A tyrosine on a loop next to a hydrophobic stretch of strand was the most distinctive residue of the site studied here on GH15501, a protein from Diptera. The binder was a 115-residue nanobody.

Target: MDLHSLFKAVLILYIIRAESSYIVNGLDLQGPIFLHEPPHRVEFSNNSGGLIECSGHGSPPPEVEWTPIPPQQDMVFQLSNGSMMFYPFTAEKYRHEVHATVYRCKLRNLVGTVLSREVHVRGGK

Starting nanobody: EVQLVESGGGLVQTGDSLRLSCAASGSTSNIFWMAWFRQAPGKQRELVARVFRGSITDYADFAKVRFTISRDTAKQTVYLQMSSLRPEDTAVYYCAVYVNGERYWGQGTQVTVSS

The predicted pose of the binder on its target:
């Protein structure tokens, strides 16, 4: 193989590799959609705690963010699937800004962002 | 007060399975969750899996396919079934429970996965 043919082969392989990377990335992208969108109202008792499901699908898989961000992980924390778990609490641990407020779940990937409906939480029922 | 006793650790080969057990005793009536954490040398302790009352489970990404957490409520015992073990799973595995607003830890059991 002479130098001309080798150069052309290397250039062709480089172009194929670049196009494959672009095509795969461009064709595989999908903005987030909800698989489990949280309900408009969530109620739970102080001795049971509560769960608010939020999950979605997308390519790349979306990140799940909650707003407002829970102030401490010993009252509310986010599961690995994105859902929010409220711990059981005694009456002196009640905080209206945590247990009686409005949350929203947000799904985000590099393609886009979607927001859930408002989630009106009432802990302590 | 709660006491935790882990068992089932040991030395295994890549690809092997292993089942960890942790029995909770003491003031255990109202456990909110039981869990397994692990800590490899030079790393921070990380969640492996957690099971809440009502059988809701939460897994770390690395554990979702290969590990299964389960709970025997009558025995107040949590299990971690580990399959397809890899050298990177080598760590001290700690049992933990959350009950009455407090988190309790076991002493840990060593799992070592050789090539």
């Amino acid at each position: 193989m002479d130098l001309h043919s080798l150069f052309k082969a290397v250039l062709i392989l480089y172009i194929i590799r670049a196009e494959s990377s672009y095509i795969v990335n461009g064709l595989d992208l999908q903005g987030p959609i909800f698989l489990h969108e949280p309900p408009h109202r969530v109620e739970f008792s102080n001795n049971s705690g509560g769960l608010i499901e939020c999950s979605g699908h997308g390519s790349p898989p979306p990140e799940v963010e909650w707003t407002p961000i829970p102030p401490q992980q010993d009252m509310v924390f986010q599961l690995s699937n994105g859902s929010m778990m409220f711990y059981p609490f005694t009456a002196e641990k009640y905080r209206h800004e945590v247990h009686a407020t409005v949350y929203r779940c947000k799904l985000r990937n590099l393609v886009g962002t979607v927001l859930s409906r408002e989630v009106h939480v009432r802990g302590g029922k | 007060e709660v006491q935790l006793v882990e068992s089932g650790g040991g030395l295994v080969q890549t690809g092997d399975s292993l089942r960890l057990s942790c029995a909770a005793s003491g003031s255990t009536s109202n456990i909110f969750w039981m869990a397994w954490f692990r800590q490899a040398p030079g790393k921070q302790r990380e969640l492996v899996a957690r099971v809440f009352r009502g059988s809701i489970t939460d897994y770390a990404d690395f554990a979702k396919v290969r590990f299964t957490i389960s709970r025997d409520t009558a025995k107040q015992t949590v299990y971690l079934q580990m399959s397809s073990l890899r050298p990177e799973d080598t760590a001290v595995y700690y049992c933990a429970v959350y009950v009455n607003g407090e988190r309790y830890w076991g002493q840990g059991t060593q799992v070592t996965v050789s090539s």

All structures came from models, and all binding effects were predicted from those models rather than measured. Numbering runs sequentially along each chain, not by an antibody scheme.

That tyrosine, the target's Y87, initially met the binder's F32 and W33 in CDR1 and Y98 in CDR3. The binder's CDR2 covered the target's strand residues F77, L79 and M85. Each trial modified the working design, the best sequence up to that point.

## Trial 1: R103N

Carrying R103N in CDR3, the complex appeared as stable as before in the prediction. Neither arginine nor asparagine made lasting contact with the target, which probably explained the indifference. The working design kept R103.

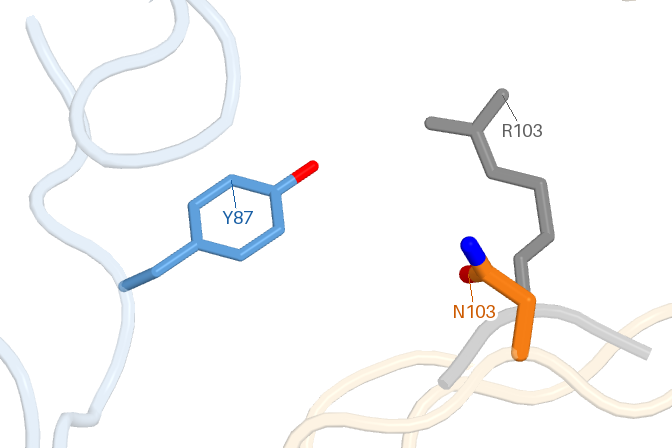
R103N near the target's Y87, with the old side chain gray, the new one orange and target residues blue. These views use one predicted model apiece and draw its polar contacts as dashes; some don't hold up in repeat predictions, and the text doesn't count them.

## Trial 2: I56A and G101K

With I56A in CDR2 and G101K in CDR3, the binder was predicted to bind better. Alanine gave up isoleucine's contacts with the target's L51 and M85 and only grazed L79. Where glycine had offered nothing, lysine lay along the target's N47, P88, F89 and T90, hydrogen-bonding to N47 and, through its backbone, to K93.

The pose shifted, and the binder's R103 gained a salt bridge to the target's D74. The added loop contact plausibly helped, although neither edit was tested alone. Both entered the working design.

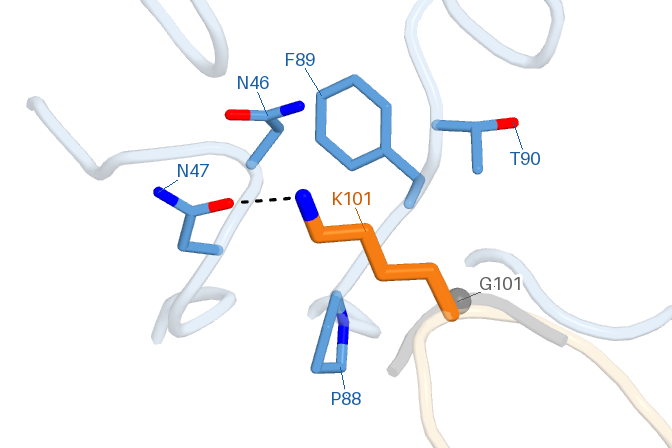
G101K beside the target's N47, P88, F89 and T90, with the old binder overlaid on the new pose.

## Trial 3: F32Y

Once F32Y was in CDR1, predicted affinity was much lower. Phenylalanine had rested against the target's M85, Y87 and P88, whereas the tyrosine variant could not be placed reliably. The site may have had no room for an added hydroxyl.

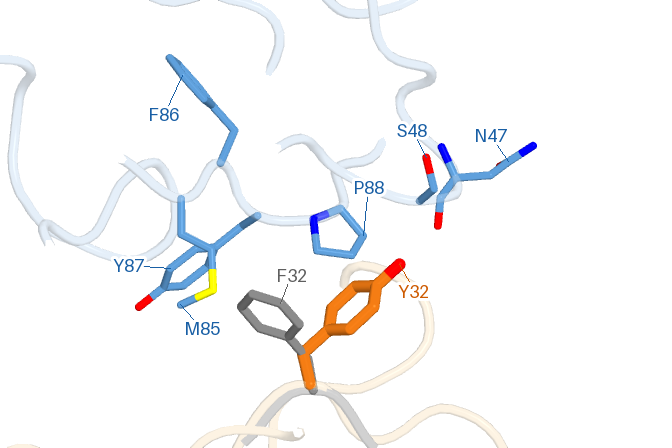
F32Y near the target's M85, Y87 and P88, overlaid on the earlier pose.

## Trial 4: F32L, W33Y and K101T

The computed effect of F32L, W33Y and K101T was a large drop in target engagement. All three shrank binder side chains that had touched the target's loop from Y87 to T90. The resulting pose was uncertain, and no single edit could be blamed.

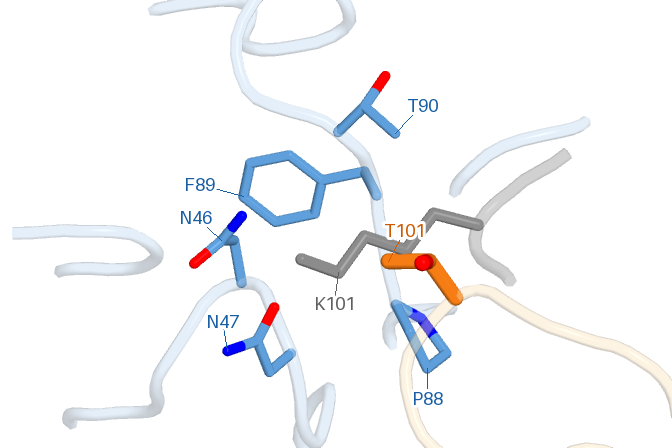
K101T beside the target's N47, P88, F89 and T90.

## Trial 5: R50V and Y98W

With R50V in CDR2 and Y98W in CDR3, the modelled complex appeared far less stable. Arginine had only brushed the target, while tyrosine had met its D74, Y87 and P88 and hydrogen-bonded to the P88 backbone. Without a dependable pose, the cause remained open.

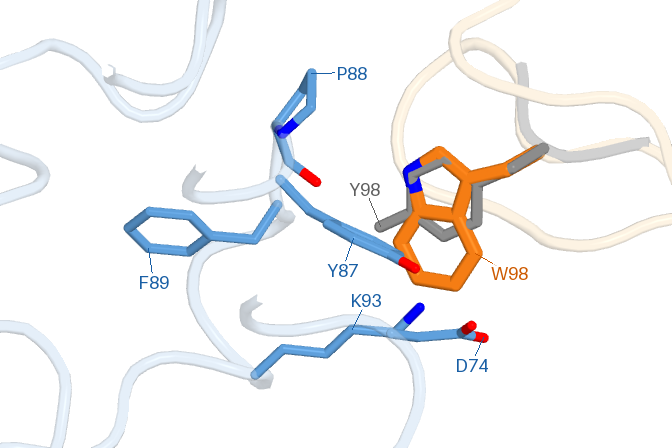
Y98W near the target's D74, Y87 and P88, overlaid on the earlier pose.

## Trial 6: F52Y, R53K and Y98F

Carrying F52Y and R53K in CDR2 along with Y98F, the binder was expected to bind much worse. Its residue 52 left the target's F77, M85 and Y87 for L79. Lysine preserved arginine's hydrogen bond to the target's S48 backbone, but F98 lacked the hydroxyl to bond with P88, and the salt bridge to D74 vanished. These losses could not be weighed separately.

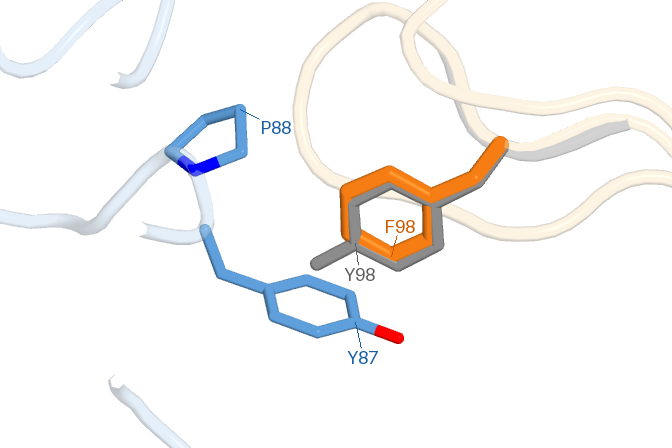
Y98F beside the target's Y87 and P88, with the old binder overlaid on the new pose.

## Trial 7: F32S

After F32S, predicted affinity fell sharply. The binder adopted a different pose, in which serine made only a backbone hydrogen bond to the target's Y87. That apparently could not replace the ring's nonpolar contact with M85, Y87 and P88.

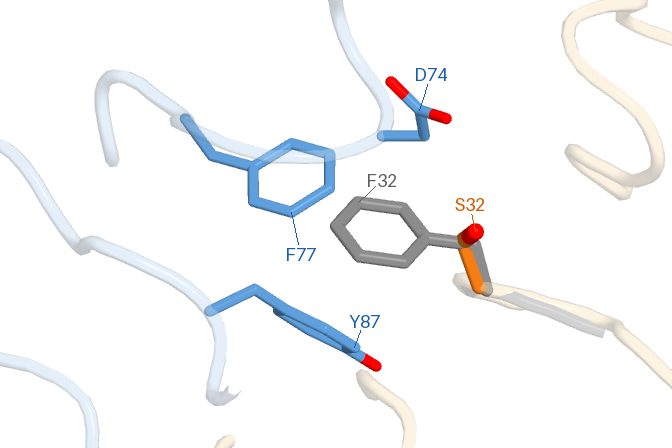
F32S near the target's D74, F77 and Y87, with the old binder overlaid on the new pose.

## Trial 8: A56Y, D58W and K101Y

Together, A56Y and D58W in CDR2 and K101Y improved computed engagement. The binder's Y56 reached the target's L51, L79 and M85. W58 covered the target's F77 and L79, where aspartate had met only F77. Y101 stayed against P88, F89 and T90, though without lysine's hydrogen bonds.

The binder's R50 and framework L47 also settled against the target's F77, and R50 hydrogen-bonded to Y87. Burying more hydrophobic surface probably helped, but the credit belonged to the set. All three edits joined the working design.

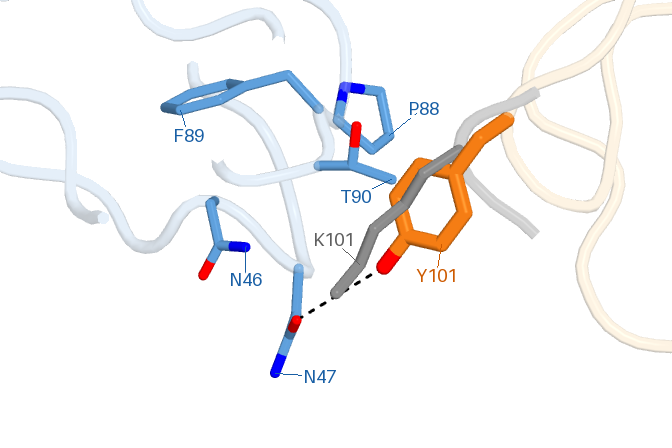
K101Y beside the target's N47, P88, F89 and T90.

## Trial 9: R50L

With R50L, the predicted complex looked far less stable. Leucine still touched the target's F77 but could not hydrogen-bond to Y87. The binder's W58 also lost the target's L79, and the D74 salt bridge broke. Arginine's long stem and polar tip seemed to do more than a hydrophobic group alone could.

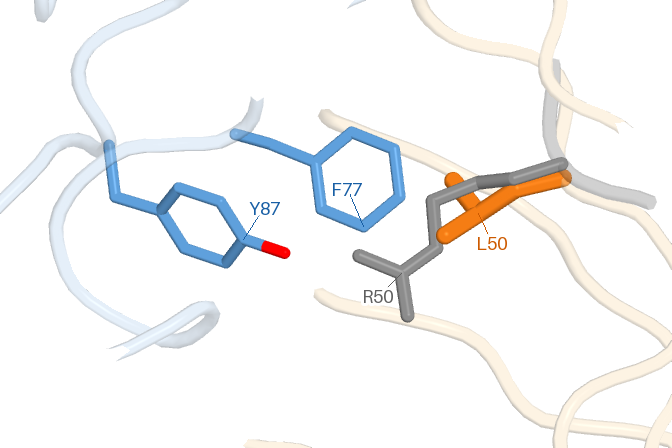
R50L beside the target's F77 and Y87.

## Trial 10: Y98F and R103Q

Carrying Y98F and R103Q, the binder was predicted to bind about as well as the working design. F98 kept its contact with the target's Y87, while both positions let go of D74. The hydroxyl and the salt bridge therefore looked dispensable in this setting. Neither edit was retained.

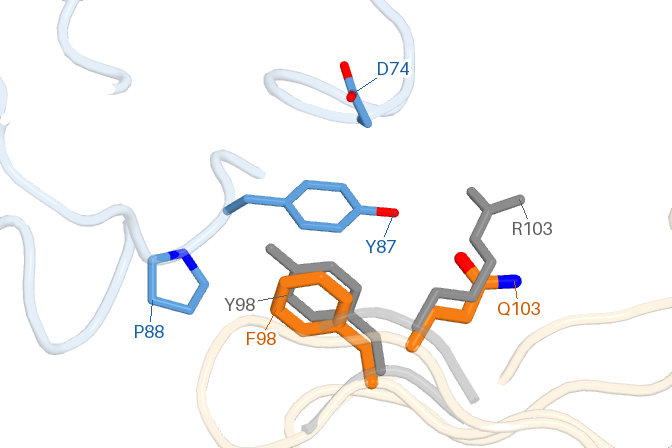
Y98F and R103Q near the target's D74, Y87 and P88.

## Trial 11: Y98K

Once Y98K was introduced, expected affinity was far lower. Lysine might have paired with the target's D74, but no trustworthy pose emerged. Since phenylalanine had been tolerated, a six-membered ring against the target's Y87 seemed to be what mattered.

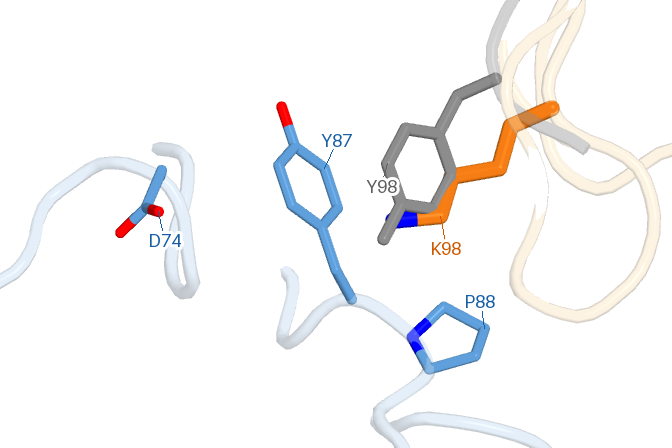
Y98K near the target's D74, Y87 and P88.

## Trial 12: R50H, Y59F and Y101A

The combination of R50H, Y59F in CDR2 and Y101A greatly reduced modelled engagement. Histidine touched the target's F77, L79 and M85 but lacked arginine's bond to Y87. Binder residue 59 lost its backbone hydrogen bond to the target's S80, while alanine stayed against P88, F89 and T90. The unedited F32 came away from the target's M85, Y87 and P88, a displacement that may have been costly.

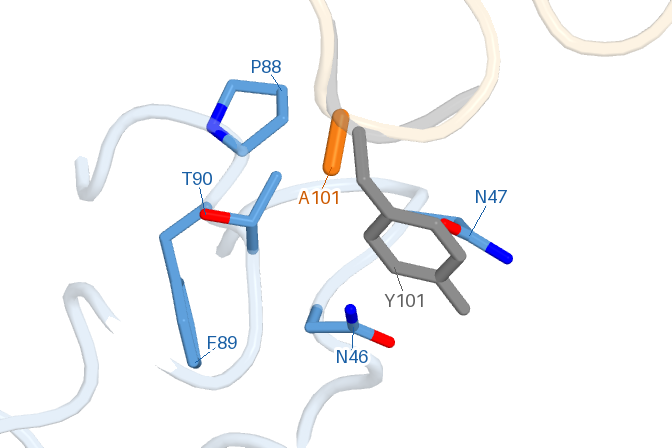
Y101A beside the target's P88, F89 and T90, with the old binder overlaid on the new pose.

## Trial 13: Y56I

With Y56I, which restored the starting residue, the complex appeared more stable in the model. Isoleucine touched the target's L79 but gave up L51 and M85, and the binder's T57 and Y59 lost backbone hydrogen bonds to the target's S80. Meanwhile, the binder's Y98 regained its bond to the target's P88 backbone, and Y101 bonded to K93.

The contacts at position 56 did not explain the gain. Perhaps the change let CDR3 seat better. The working design took on I56.

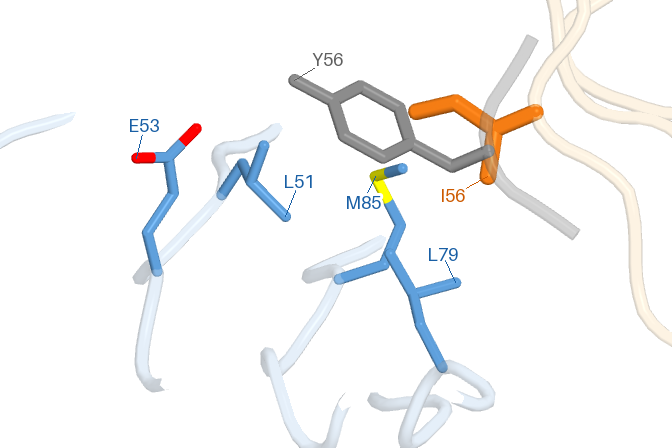
Y56I near the target's L51, L79 and M85.

## Trial 14: F32I

Carrying F32I, the binder was computed to bind far worse, and its placement was uncertain. Isoleucine was hydrophobic too, but its branched shape presumably could not match a flat ring against the target's M85, Y87 and P88.

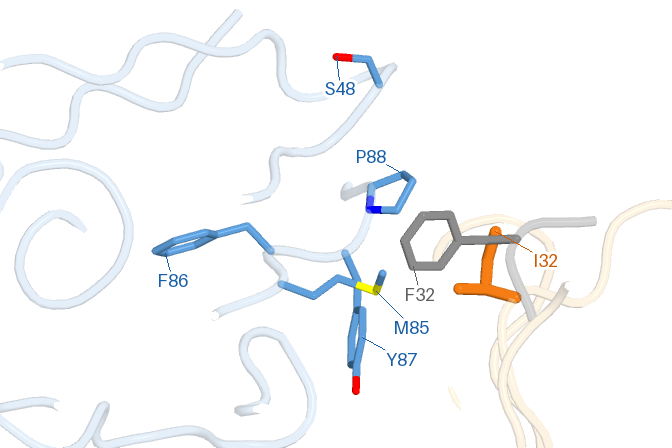
F32I near the target's M85, Y87 and P88.

## Trial 15: R53L, Y101R and R103W

With R53L, Y101R and R103W in the sequence, predicted affinity dropped steeply. The binder's R53 had only skimmed the target, whereas Y101 had covered its P88, F89 and T90 and R103 had paired with D74. The variant gave no reliable geometry from which to identify a cause.

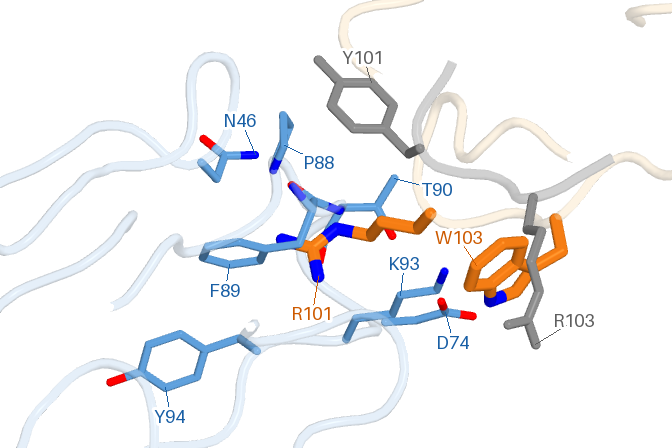
Y101R and R103W near the target's D74, P88, F89 and T90, overlaid on the earlier pose.

## Trial 16: F52G and Y98F

F52G with Y98F strongly reduced predicted engagement and left the pose unresolved. Glycine removed the ring that had covered the target's F77, L79 and M85. Y98F had been tolerated earlier, making F52G the likelier cause, although the hydroxyl removed this time had been bonded to the target's P88 backbone.

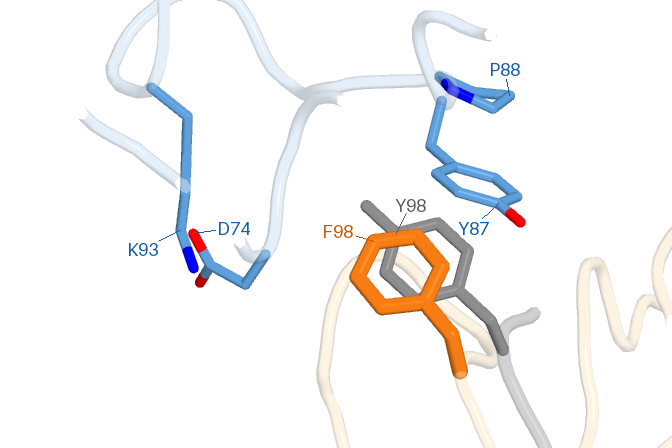
Y98F near the target's D74, Y87 and P88.

## Trial 17: F52W, R53Y and Y98W

Carrying F52W, R53Y and Y98W, the computed complex appeared much less stable. W52 kept phenylalanine's partners on the target, and Y53 found no lasting contact. W98 touched the target's Y87 but lost D74 and the P88 hydrogen bond, while the binder's Y101 lost its bond to K93. The larger rings may have disturbed the fit.

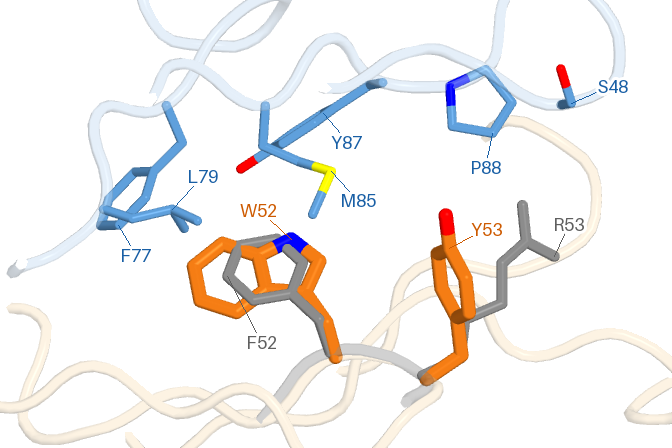
F52W and R53Y near the target's S48, F77, L79 and M85.

## Trial 18: R50I, W58L and Y98W

With R50I, W58L and Y98W, the binder was predicted to bind much worse, with no convincing pose. The edits removed the arginine that bonded to the target's Y87, shrank the side chain over F77, L79 and S80, and enlarged another neighbor of Y87. Any of these could have contributed.

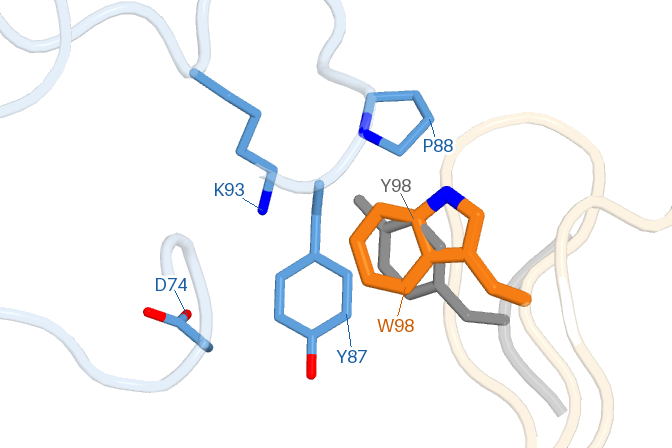
Y98W near the target's D74, Y87 and P88.

## Trial 19: F32V

Once F32V was in place, expected affinity was far lower and the pose was again doubtful. Valine probably could not span the target's M85, Y87 and P88 as phenylalanine had.

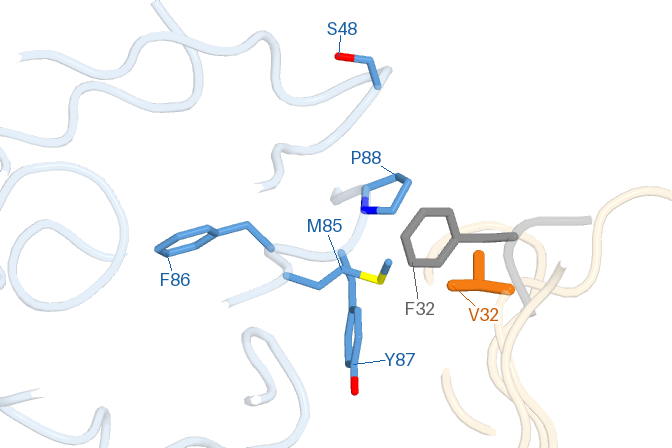
F32V near the target's M85, Y87 and P88.

## What the target favored

The best design came from trial 13. It differed from the start only by D58W and G101Y, and was predicted to bind far better, with a confidently modelled interface.

Final nanobody: EVQLVESGGGLVQTGDSLRLSCAASGSTSNIFWMAWFRQAPGKQRELVARVFRGSITWYADFAKVRFTISRDTAKQTVYLQMSSLRPEDTAVYYCAVYVNYERYWGQGTQVTVSS

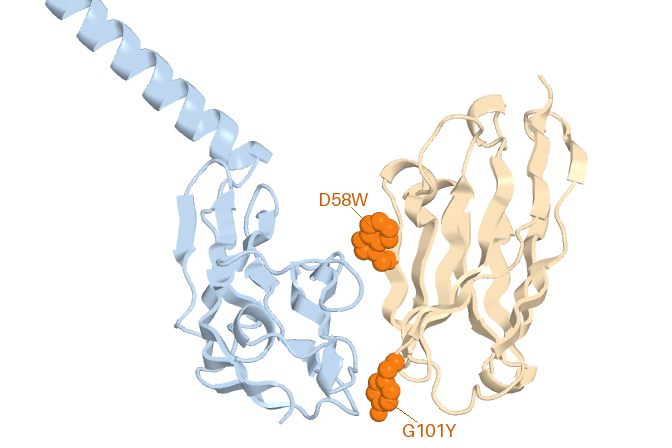
The final complex, with the target pale blue, the binder pale orange and side chains that differ from the start as orange spheres.

The predictions favored a binder that surrounded the target's Y87 with F32, W33, R50 and Y98. Binder position 32 needed phenylalanine, since tyrosine, serine, isoleucine and valine each scored much worse. Position 50 favored arginine, which lay against the target's F77 while hydrogen-bonding to Y87. Position 98 accepted tyrosine or, in one setting, phenylalanine.

Over the target's F77, L79 and M85, the favored binder surface was hydrophobic: F52, W58 and isoleucine rather than tyrosine at 56. Binder Y101 covered the target's P88, F89 and T90, although neither it nor W58 was tested alone. The salt bridge from R103 appeared optional.

The predictions argued against replacing the binder's F32 or R50 and against lysine at 98. Less firmly, because these edits came only in combinations, they also disfavored changing F52 or placing tryptophan at 98.